# Nanobody variants against a cyanobacterial CheW-like protein

The starting design is a 122-residue nanobody that sits across strands of a CheW-like domain-containing protein from Cyanophyceae. All structures and binding effects described here are computed rather than measured.

Target sequence: MKSSAIALRSIPEQLGQVYLKFDLGAKVPVVVPMNYVREAISRSLQQLTPMPDMPPYVLGLMHRQAQVMWAIDLAQLLEVGSINAHLAEQDFIILRVGSTSFAIAVHQIHGSTWLSAEEIQPSLSHAAGRFSHYLSGCVLKKQEVMFVLDAEAIVQSPNFQRTESF

Starting nanobody: QVQLVESGGGVVQPGRSLRLSCAASGFGFSNLDMGWYRQAPGKQRELVASINHSGDDINYADSVKGRFTISRDNSKNTMYLQMNSLKPEDTAVYYCATIVYDYDDRLEVYHWGQGTQVTVSS

The predicted pose of the binder on its target:
Amino acid sequence: MKSSAIALRSIPEQLGQVYLKFDLGAKVPVVVPMNYVREAISRSLQQLTPMPDMPPYVLGLMHRQAQVMWAIDLAQLLEVGSINAHLAEQDFIILRVGSTSFAIAVHQIHGSTWLSAEEIQPSLSHAAGRFSHYLSGCVLKKQEVMFVLDAEAIVQSPNFQRTESF
Amino acid sequence: QVQLVESGGGVVQPGRSLRLSCAASGFGFSNLDMGWYRQAPGKQRELVASINHSGDDINYADSVKGRFTISRDNSKNTMYLQMNSLKPEDTAVYYCATIVYDYDDRLEVYHWGQGTQVTVSS
Repeated sequence: MKSSAIALRSIPEQLGQVYLKFDLGAKVPVVVPMNYVREAISRSLQQLTPMPDMPPYVLGLMHRQAQVMWAIDLAQLLEVGSINAHLAEQDFIILRVGSTSFAIAVHQIHGSTWLSAEEIQPSLSHAAGRFSHYLSGCVLKKQEVMFVLDAEAIVQSPNFQRTESF
Repeated sequence: QVQLVESGGGVVQPGRSLRLSCAASGFGFSNLDMGWYRQAPGKQRELVASINHSGDDINYADSVKGRFTISRDNSKNTMYLQMNSLKPEDTAVYYCATIVYDYDDRLEVYHWGQGTQVTVSS
């Protein structure tokens, strides 16, 4: 078994980046650049503090390491599905975008992968409707499409900004 | 940002055991595949063992199969290498690493630890 001593973090960004891979219910494969990812954890939904009169995609508040942040059902926010609330444990990805930290609930986390810049297509023709607003591109791999999440677009969306103001 | 800190290295006699630990901070440990590498003097760094993010896919180099055991505890953000029946040829600097697979399923290192020395000599 042979491997390179050169770490991927030393490879120029123009050649590729590392992504966290996950799916959003109903087999919607998604990747997000690892530089936005602070943690990937599992928690019971009962550990969240529910808040009244919030949109349905807001699951509640998550308390983590002396921080409080919103936990969001990402599939529901993107209108591609919803999480299964009957699961004993829910996968969450904690993202940091600028000064904003928040948690997204996802169906399943599939680990990490390196993708070259050439593998990412800026065309969003494979994504319908509101979903495409939250993507920066897609990857065609082995006859399937993986969507590249635009974490900046989430933070800038009117729905997210309204949640933050409370 | 990402830090990987190895511990447990030292000098031991042949036939003895050591347990290496790798503490990870600054990232989501439970979503990353991990590996132990070693570099003997004058040789290239080689993969000794790998373990996927959930701990259910483990691989070993032929030279250590049956003697070394890799494991992880995601609740403690820690990976381990139990090294039994140590031989002089196991003498090397041992590195913890995060690993990822590229588009062609080739294994690549994402981050390196600082390394810990293991010396097996009488």

Numbering is sequential along each chain, not by an antibody scheme, and residues belong to the nanobody unless marked as the target's. In CDR1, S30 hydrogen-bonds to the backbone of target A40, and N31 rests against target L20 and A40. H53 in CDR2 meets target H110 and G111. In CDR3, the Y101 backbone pairs with target W114, V100 and Y110 cover target V18, Y103 lies against target E119 and K141, and D105 forms a salt bridge with target K142. Residues 108–112 run along the target's N-terminal segment.

Each variant is compared with its parent, the best design up to that point.

## D105E and E108D

Swapping D105E and E108D is predicted to impair binding severely. In the parent, D105 pairs with target K142 and E108 touches target L8, but the variant cannot be placed reliably. Both charges are preserved, so side-chain length or loop shape may matter at one or both positions. The starting design remains the parent.

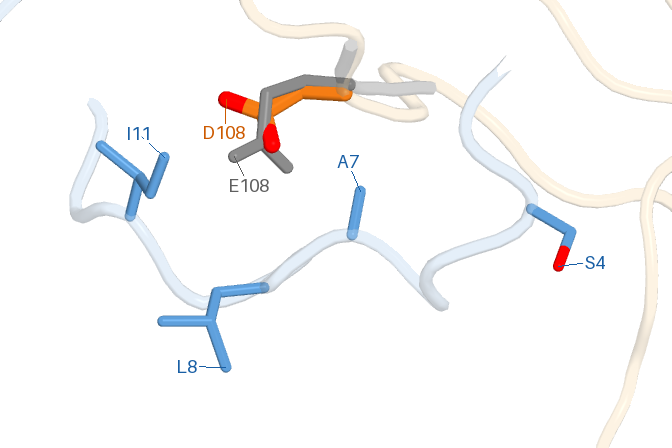
E108D near target S4, A7, L8 and I11, with the old side chain gray, the new one orange and target residues blue. Each close-up shows one of several predicted models, with close polar atoms joined by dashes; only those that persist from model to model count as bonds in the text.

## F27A and H53D

The calculation strongly disfavors F27A with H53D, and neither is kept. F27 grazes target R38 in the parent, while H53 lies on target H110 and G111. The variant has no dependable pose. Losing the rings or adding a charge could be responsible.

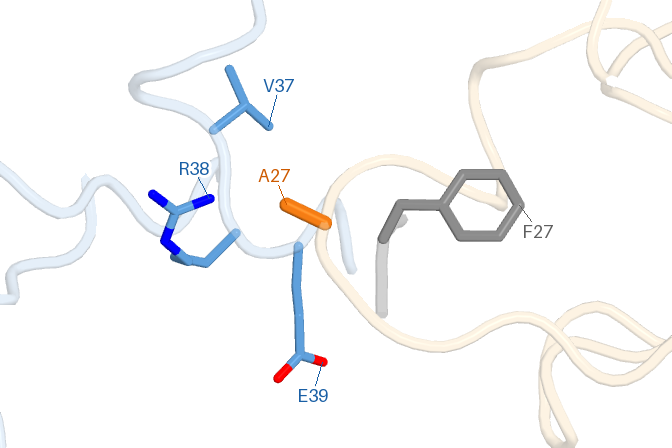
F27A beside target V37, R38 and E39.

## D56S and Y103M

Predicted binding is improved by D56S with Y103M. Position 56 in CDR2 has no stable target contact in either form. Methionine gives up the tyrosine's hydrogen bond to the backbone of target L140, but retains target E119 and K141 and reaches the nonpolar target residues L115, V139 and M146.

The pose shifts: N31 moves from target L20 and A40 to target M34 and V37, and D102 leaves target W114. The added hydrophobic packing may help, although it cannot be separated from D56S. Both swaps carry forward.

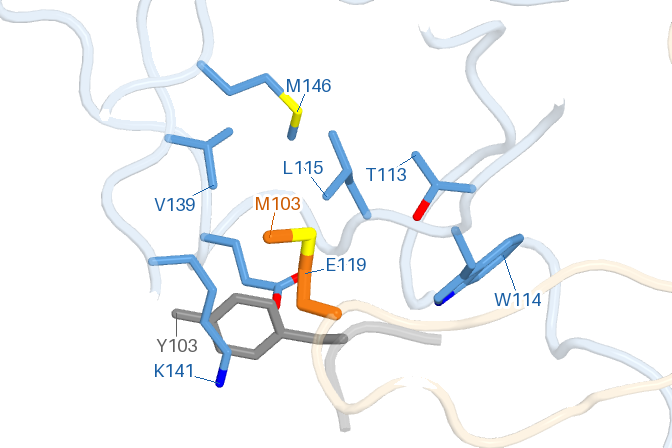
Y103M among target T113, W114, L115, E119, V139, K141 and M146.

## D33T, D105K and Y110R

With D33T, D105K and Y110R, predicted binding is sharply reduced. In the parent, D33 and D105 only brush target S112 and K142, respectively, and Y110 covers target I11 and V18. No reliable pose emerges. A lysine near target K142 and an arginine on a nonpolar patch are both plausible liabilities. The parent stands.

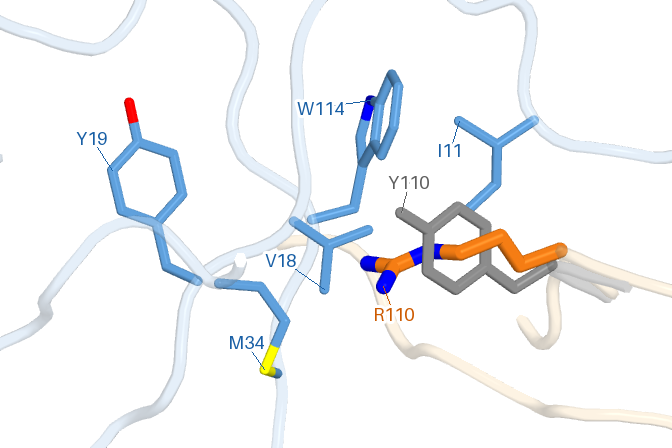
Y110R, with the variant overlaid on the parent's pose, near target I11, V18, Y19, M34 and W114.

## I99L and M103Y

I99L combined with M103Y is favored by the calculation. I99 lightly touches target S112, whereas L99 makes no steady contact. The restored tyrosine loses target L115 and M146 but hydrogen-bonds to the backbone of target L140 and, through its own backbone, to target K141.

In the shifted pose, N31, V100 and Y101 all engage target S112, with Y101 pairing backbone to backbone, while H53 leaves target G111. Since opposite swaps at 103 each appear in an improved variant, leucine may be helping to seat the loop, though it is not tested alone. This variant becomes the parent.

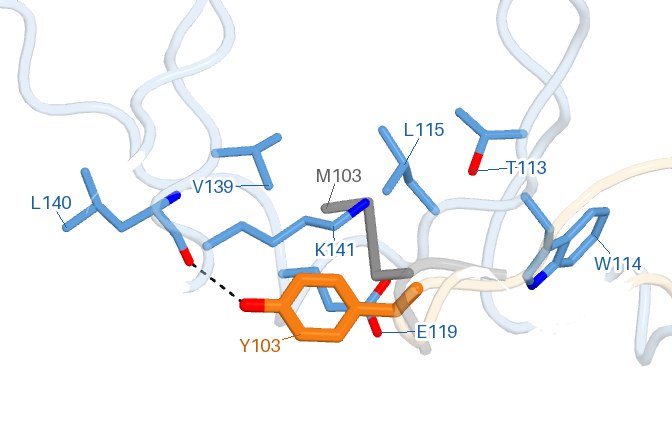
M103Y with target L115, E119, V139, L140 and K141.

## Y103N and Y110H

Y103N and Y110H together are predicted to impair binding greatly, and both are dropped. N103 keeps the bond to target L140 and adds one to target E119. H110 retains target V18 and also meets target W114. These local contacts do not explain the decline. The pose moves, however, and N31 and Y101 lose their backbone bonds to target S112, which suggests poorer seating along that strand.

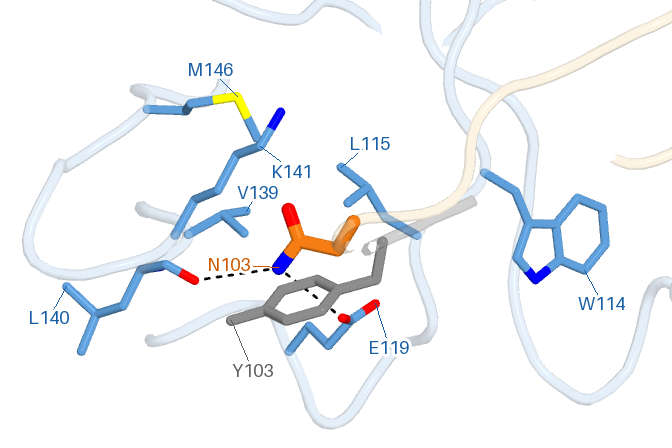
Y103N near target L115, E119, L140 and K141.

## S30G, N31V and V109P

The combination of S30G, N31V and V109P is predicted to improve binding. Valine gives up the hydrogen bonds of N31 and nestles among target L20, M34, V37 and A40, a nonpolar cluster that plausibly suits it better. G30 loses the serine's bond to target A40, and position 109 has no steady contact before or after.

As the pose adjusts, F27 settles on target R38 and G28 pairs with that residue's backbone, while Y103 loses its hydrogen bonds and its contact with target V139. A better CDR1 fit is the likeliest explanation, but no swap is isolated. All three enter the parent.

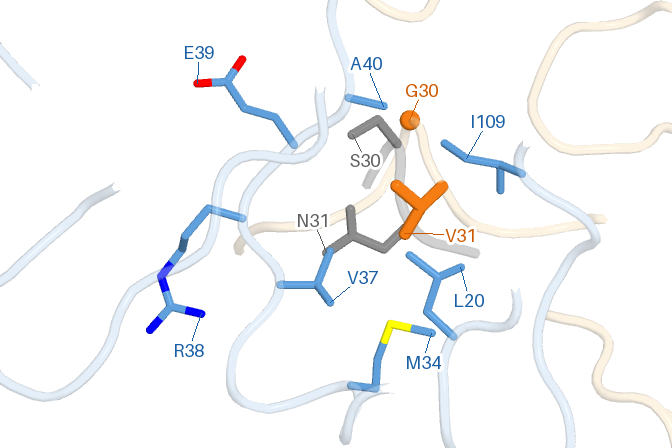
N31V and S30G beside target L20, M34, V37, R38, E39, A40 and I109.

## G28Q and Y103D

Predicted binding is reduced by G28Q with Y103D. Q28 touches target R38 without the glycine's backbone bond, and F27 loses its hold there. Where Y103 rests on target K141, D103 puts a negative charge near target E119. Either the disturbed CDR1 or charge repulsion could account for the result, and the parent is retained.

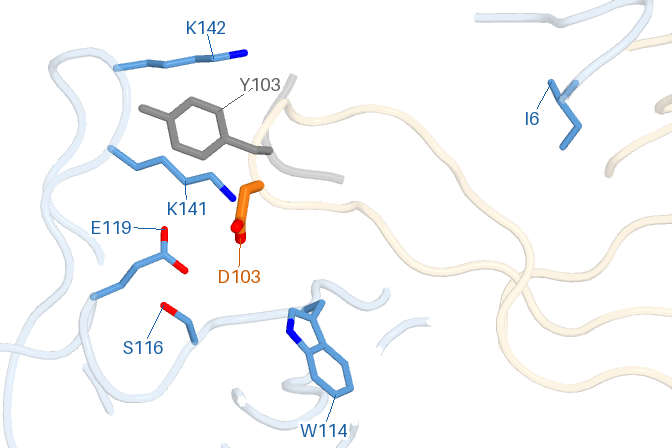
Y103D near target W114, S116, E119, K141 and K142.

## D33S and Y110V

D33S with Y110V is heavily disfavored by the calculation and is set aside. D33 only skims target G111 and S112, whereas Y110 lies against target V18 and W114. The variant has no trustworthy placement. Valine may be too short to replace the ring, although a role for D33 cannot be excluded.

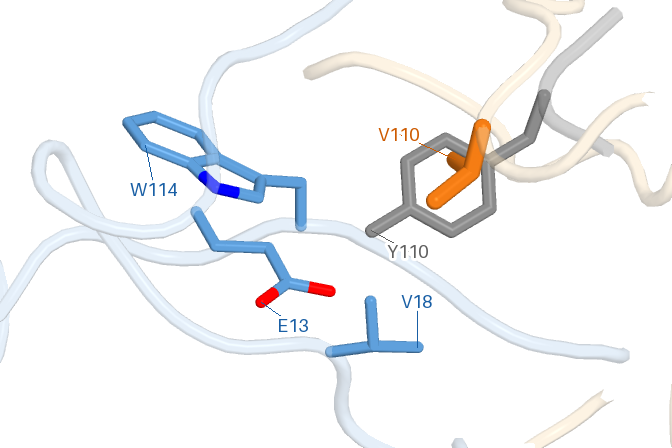
Y110V near target E13, V18 and W114.

## V100Q, Y101Q and D102V

The adjacent swaps V100Q, Y101Q and D102V greatly reduce predicted binding. In the parent, V100 contacts target V18 and S112, the Y101 backbone bonds along target residues 112–114, and the D102 backbone bonds to target K141. The variant cannot be docked with confidence. A polar residue at 100 or a branched one at 102 may unsettle this strand pairing. None is carried forward.

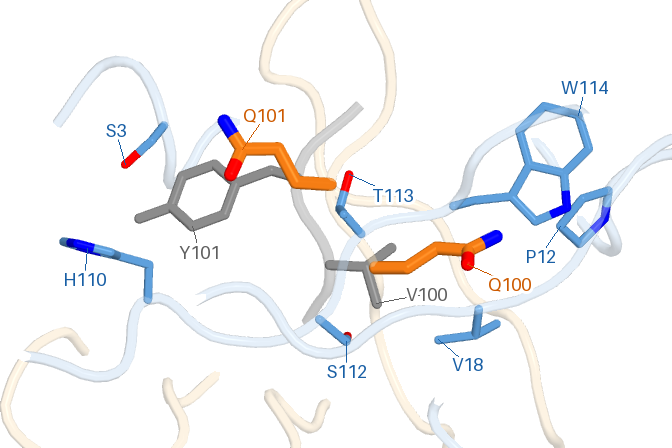
Y101Q and V100Q with target V18, H110, S112, T113 and W114.

## L32N and D102T

The calculation disfavors L32N with D102T, leaving the parent in place. N32 gains a hydrogen bond to target S112, which leucine only grazes. T102 loses the backbone bond to target K141, and the shifted pose takes F27 off target R38. The new bond apparently does not offset these losses.

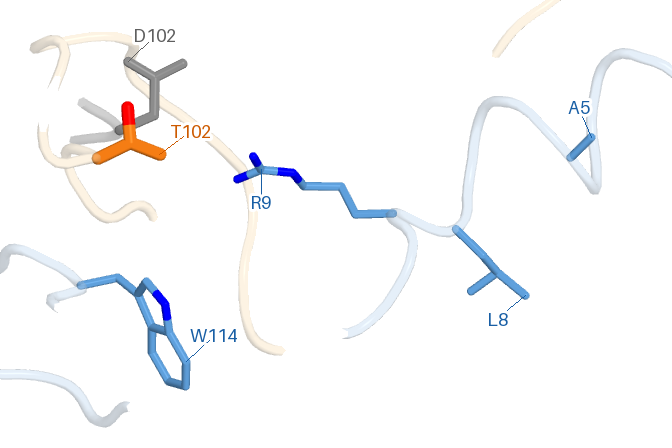
D102T near target A5, L8, R9 and W114.

## F27Y, H53L and D102N

F27Y, H53L and D102N are predicted to impair binding substantially. Y27 still rests on target R38. Leucine cannot make the side-chain hydrogen bond that H53 offers the backbone of target I109, and it retains only glancing contact. N102 loses the bond to target K141. These losses may explain the outcome, despite a new bond from E108 to target W114 in the altered pose. The parent is kept.

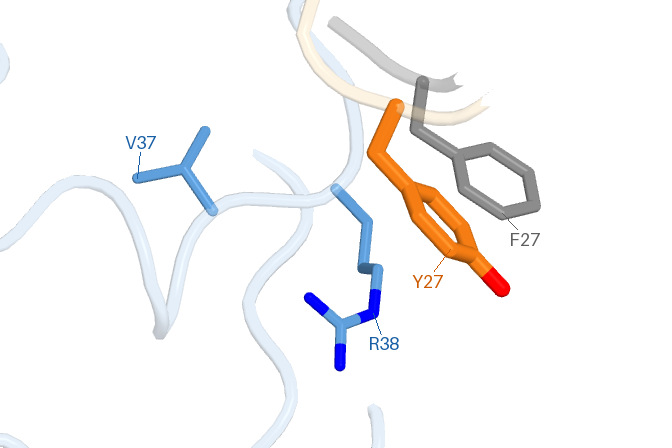
F27Y beside target V37 and R38.

## V31S, Y103H and D105R

Predicted binding falls steeply with V31S, Y103H and D105R, and none is adopted. In the parent, V31 occupies the nonpolar cluster, Y103 touches target K141, and D105 lies close to target K141 and K142. No credible pose is found. Serine would supply less hydrophobic surface, and arginine would bring positive charge toward the lysines, so either could contribute.

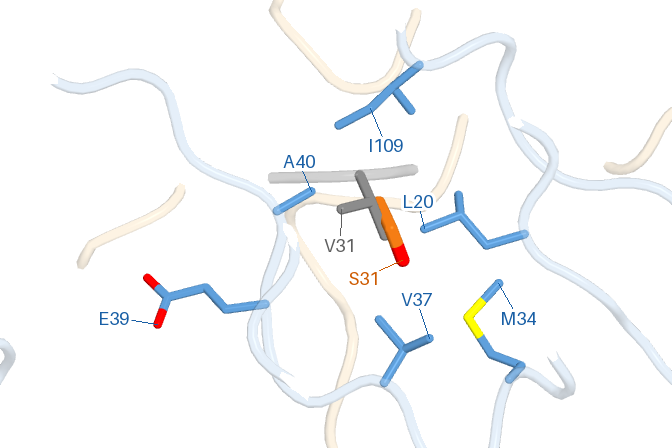
V31S among target L20, M34, V37, E39, A40 and I109.

## G30S and Y101N

The calculation favors G30S with Y101N. Serine restores the hydrogen bond to the backbone of target A40, which glycine merely brushes. N101 preserves the tyrosine's backbone pairing and adds a side-chain bond to the backbone of target S112. The L99 backbone also bonds to target S112 as V100 leaves it, and D105 closes on target K142. The added polar contacts plausibly underlie the gain, and the variant becomes the parent.

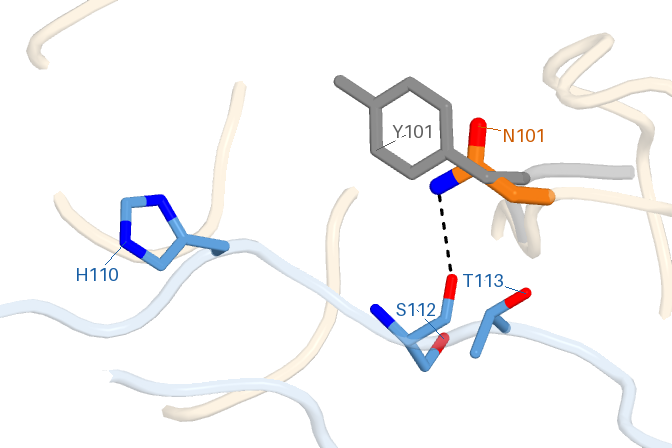
Y101N beside target H110, S112 and T113.

## N101W and Y103G

Predicted binding is essentially unchanged by N101W with Y103G. The pose shifts, and W101 keeps the backbone pairing but lacks the asparagine's extra bond. G103 gives up the tyrosine's contacts with target W114, S116 and E119. Either these side chains matter little here or the swaps offset each other. The parent stays.

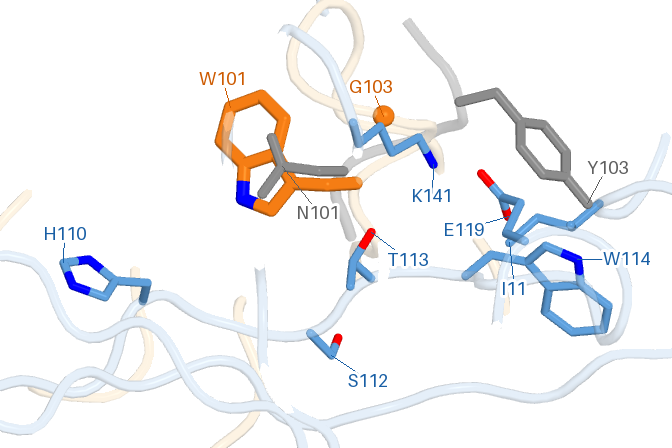
N101W and Y103G near target S112, T113, W114, E119 and K141.

## N31V, D56S, I99L, Y101N and V109P together

The best design overall carries these five swaps, with S30 and Y103 back as they began. Its predicted binding is far better than that of the starting design, and its interface is modelled with confidence.

Final nanobody: QVQLVESGGGVVQPGRSLRLSCAASGFGFSVLDMGWYRQAPGKQRELVASINHSGSDINYADSVKGRFTISRDNSKNTMYLQMNSLKPEDTAVYYCATLVNDYDDRLEPYHWGQGTQVTVSS

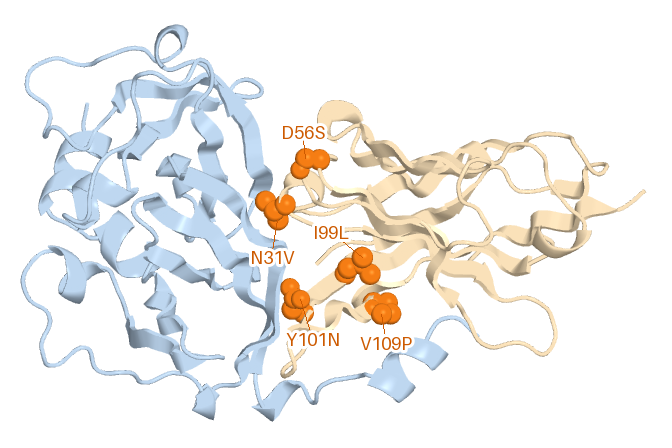
The whole final complex, with the target pale blue, the nanobody pale orange and side chains that differ from the start as orange spheres.

## What the predictions favor

The predictions favor a binder that hydrogen-bonds to the target's strand backbones and covers the nonpolar patches beside them. Because the swaps come in groups, preferences at single positions are inferences.

In CDR1, the favored arrangement has F27 and a glycine at 28 against target R38, a small hydrogen-bond donor at 30, and a compact hydrophobic residue at 31 among target L20, M34, V37 and A40. Histidine is retained at 53, beside target I109. In CDR3, the backbone at 101 pairs with target S112 and W114, whether the side chain is asparagine, tyrosine or tryptophan. Valine at 100 and tyrosine at 110 cover target V18 and W114, while aspartates at 102 and 105 meet target K141 and K142. Position 103 appears more permissive.

The calculations argue against positive charge at 105, negative charge near target E119, and polar replacements for V31 or V100. Every variant that replaces H53, D102, D105 or Y110 is also disfavored, even where that swap is conservative.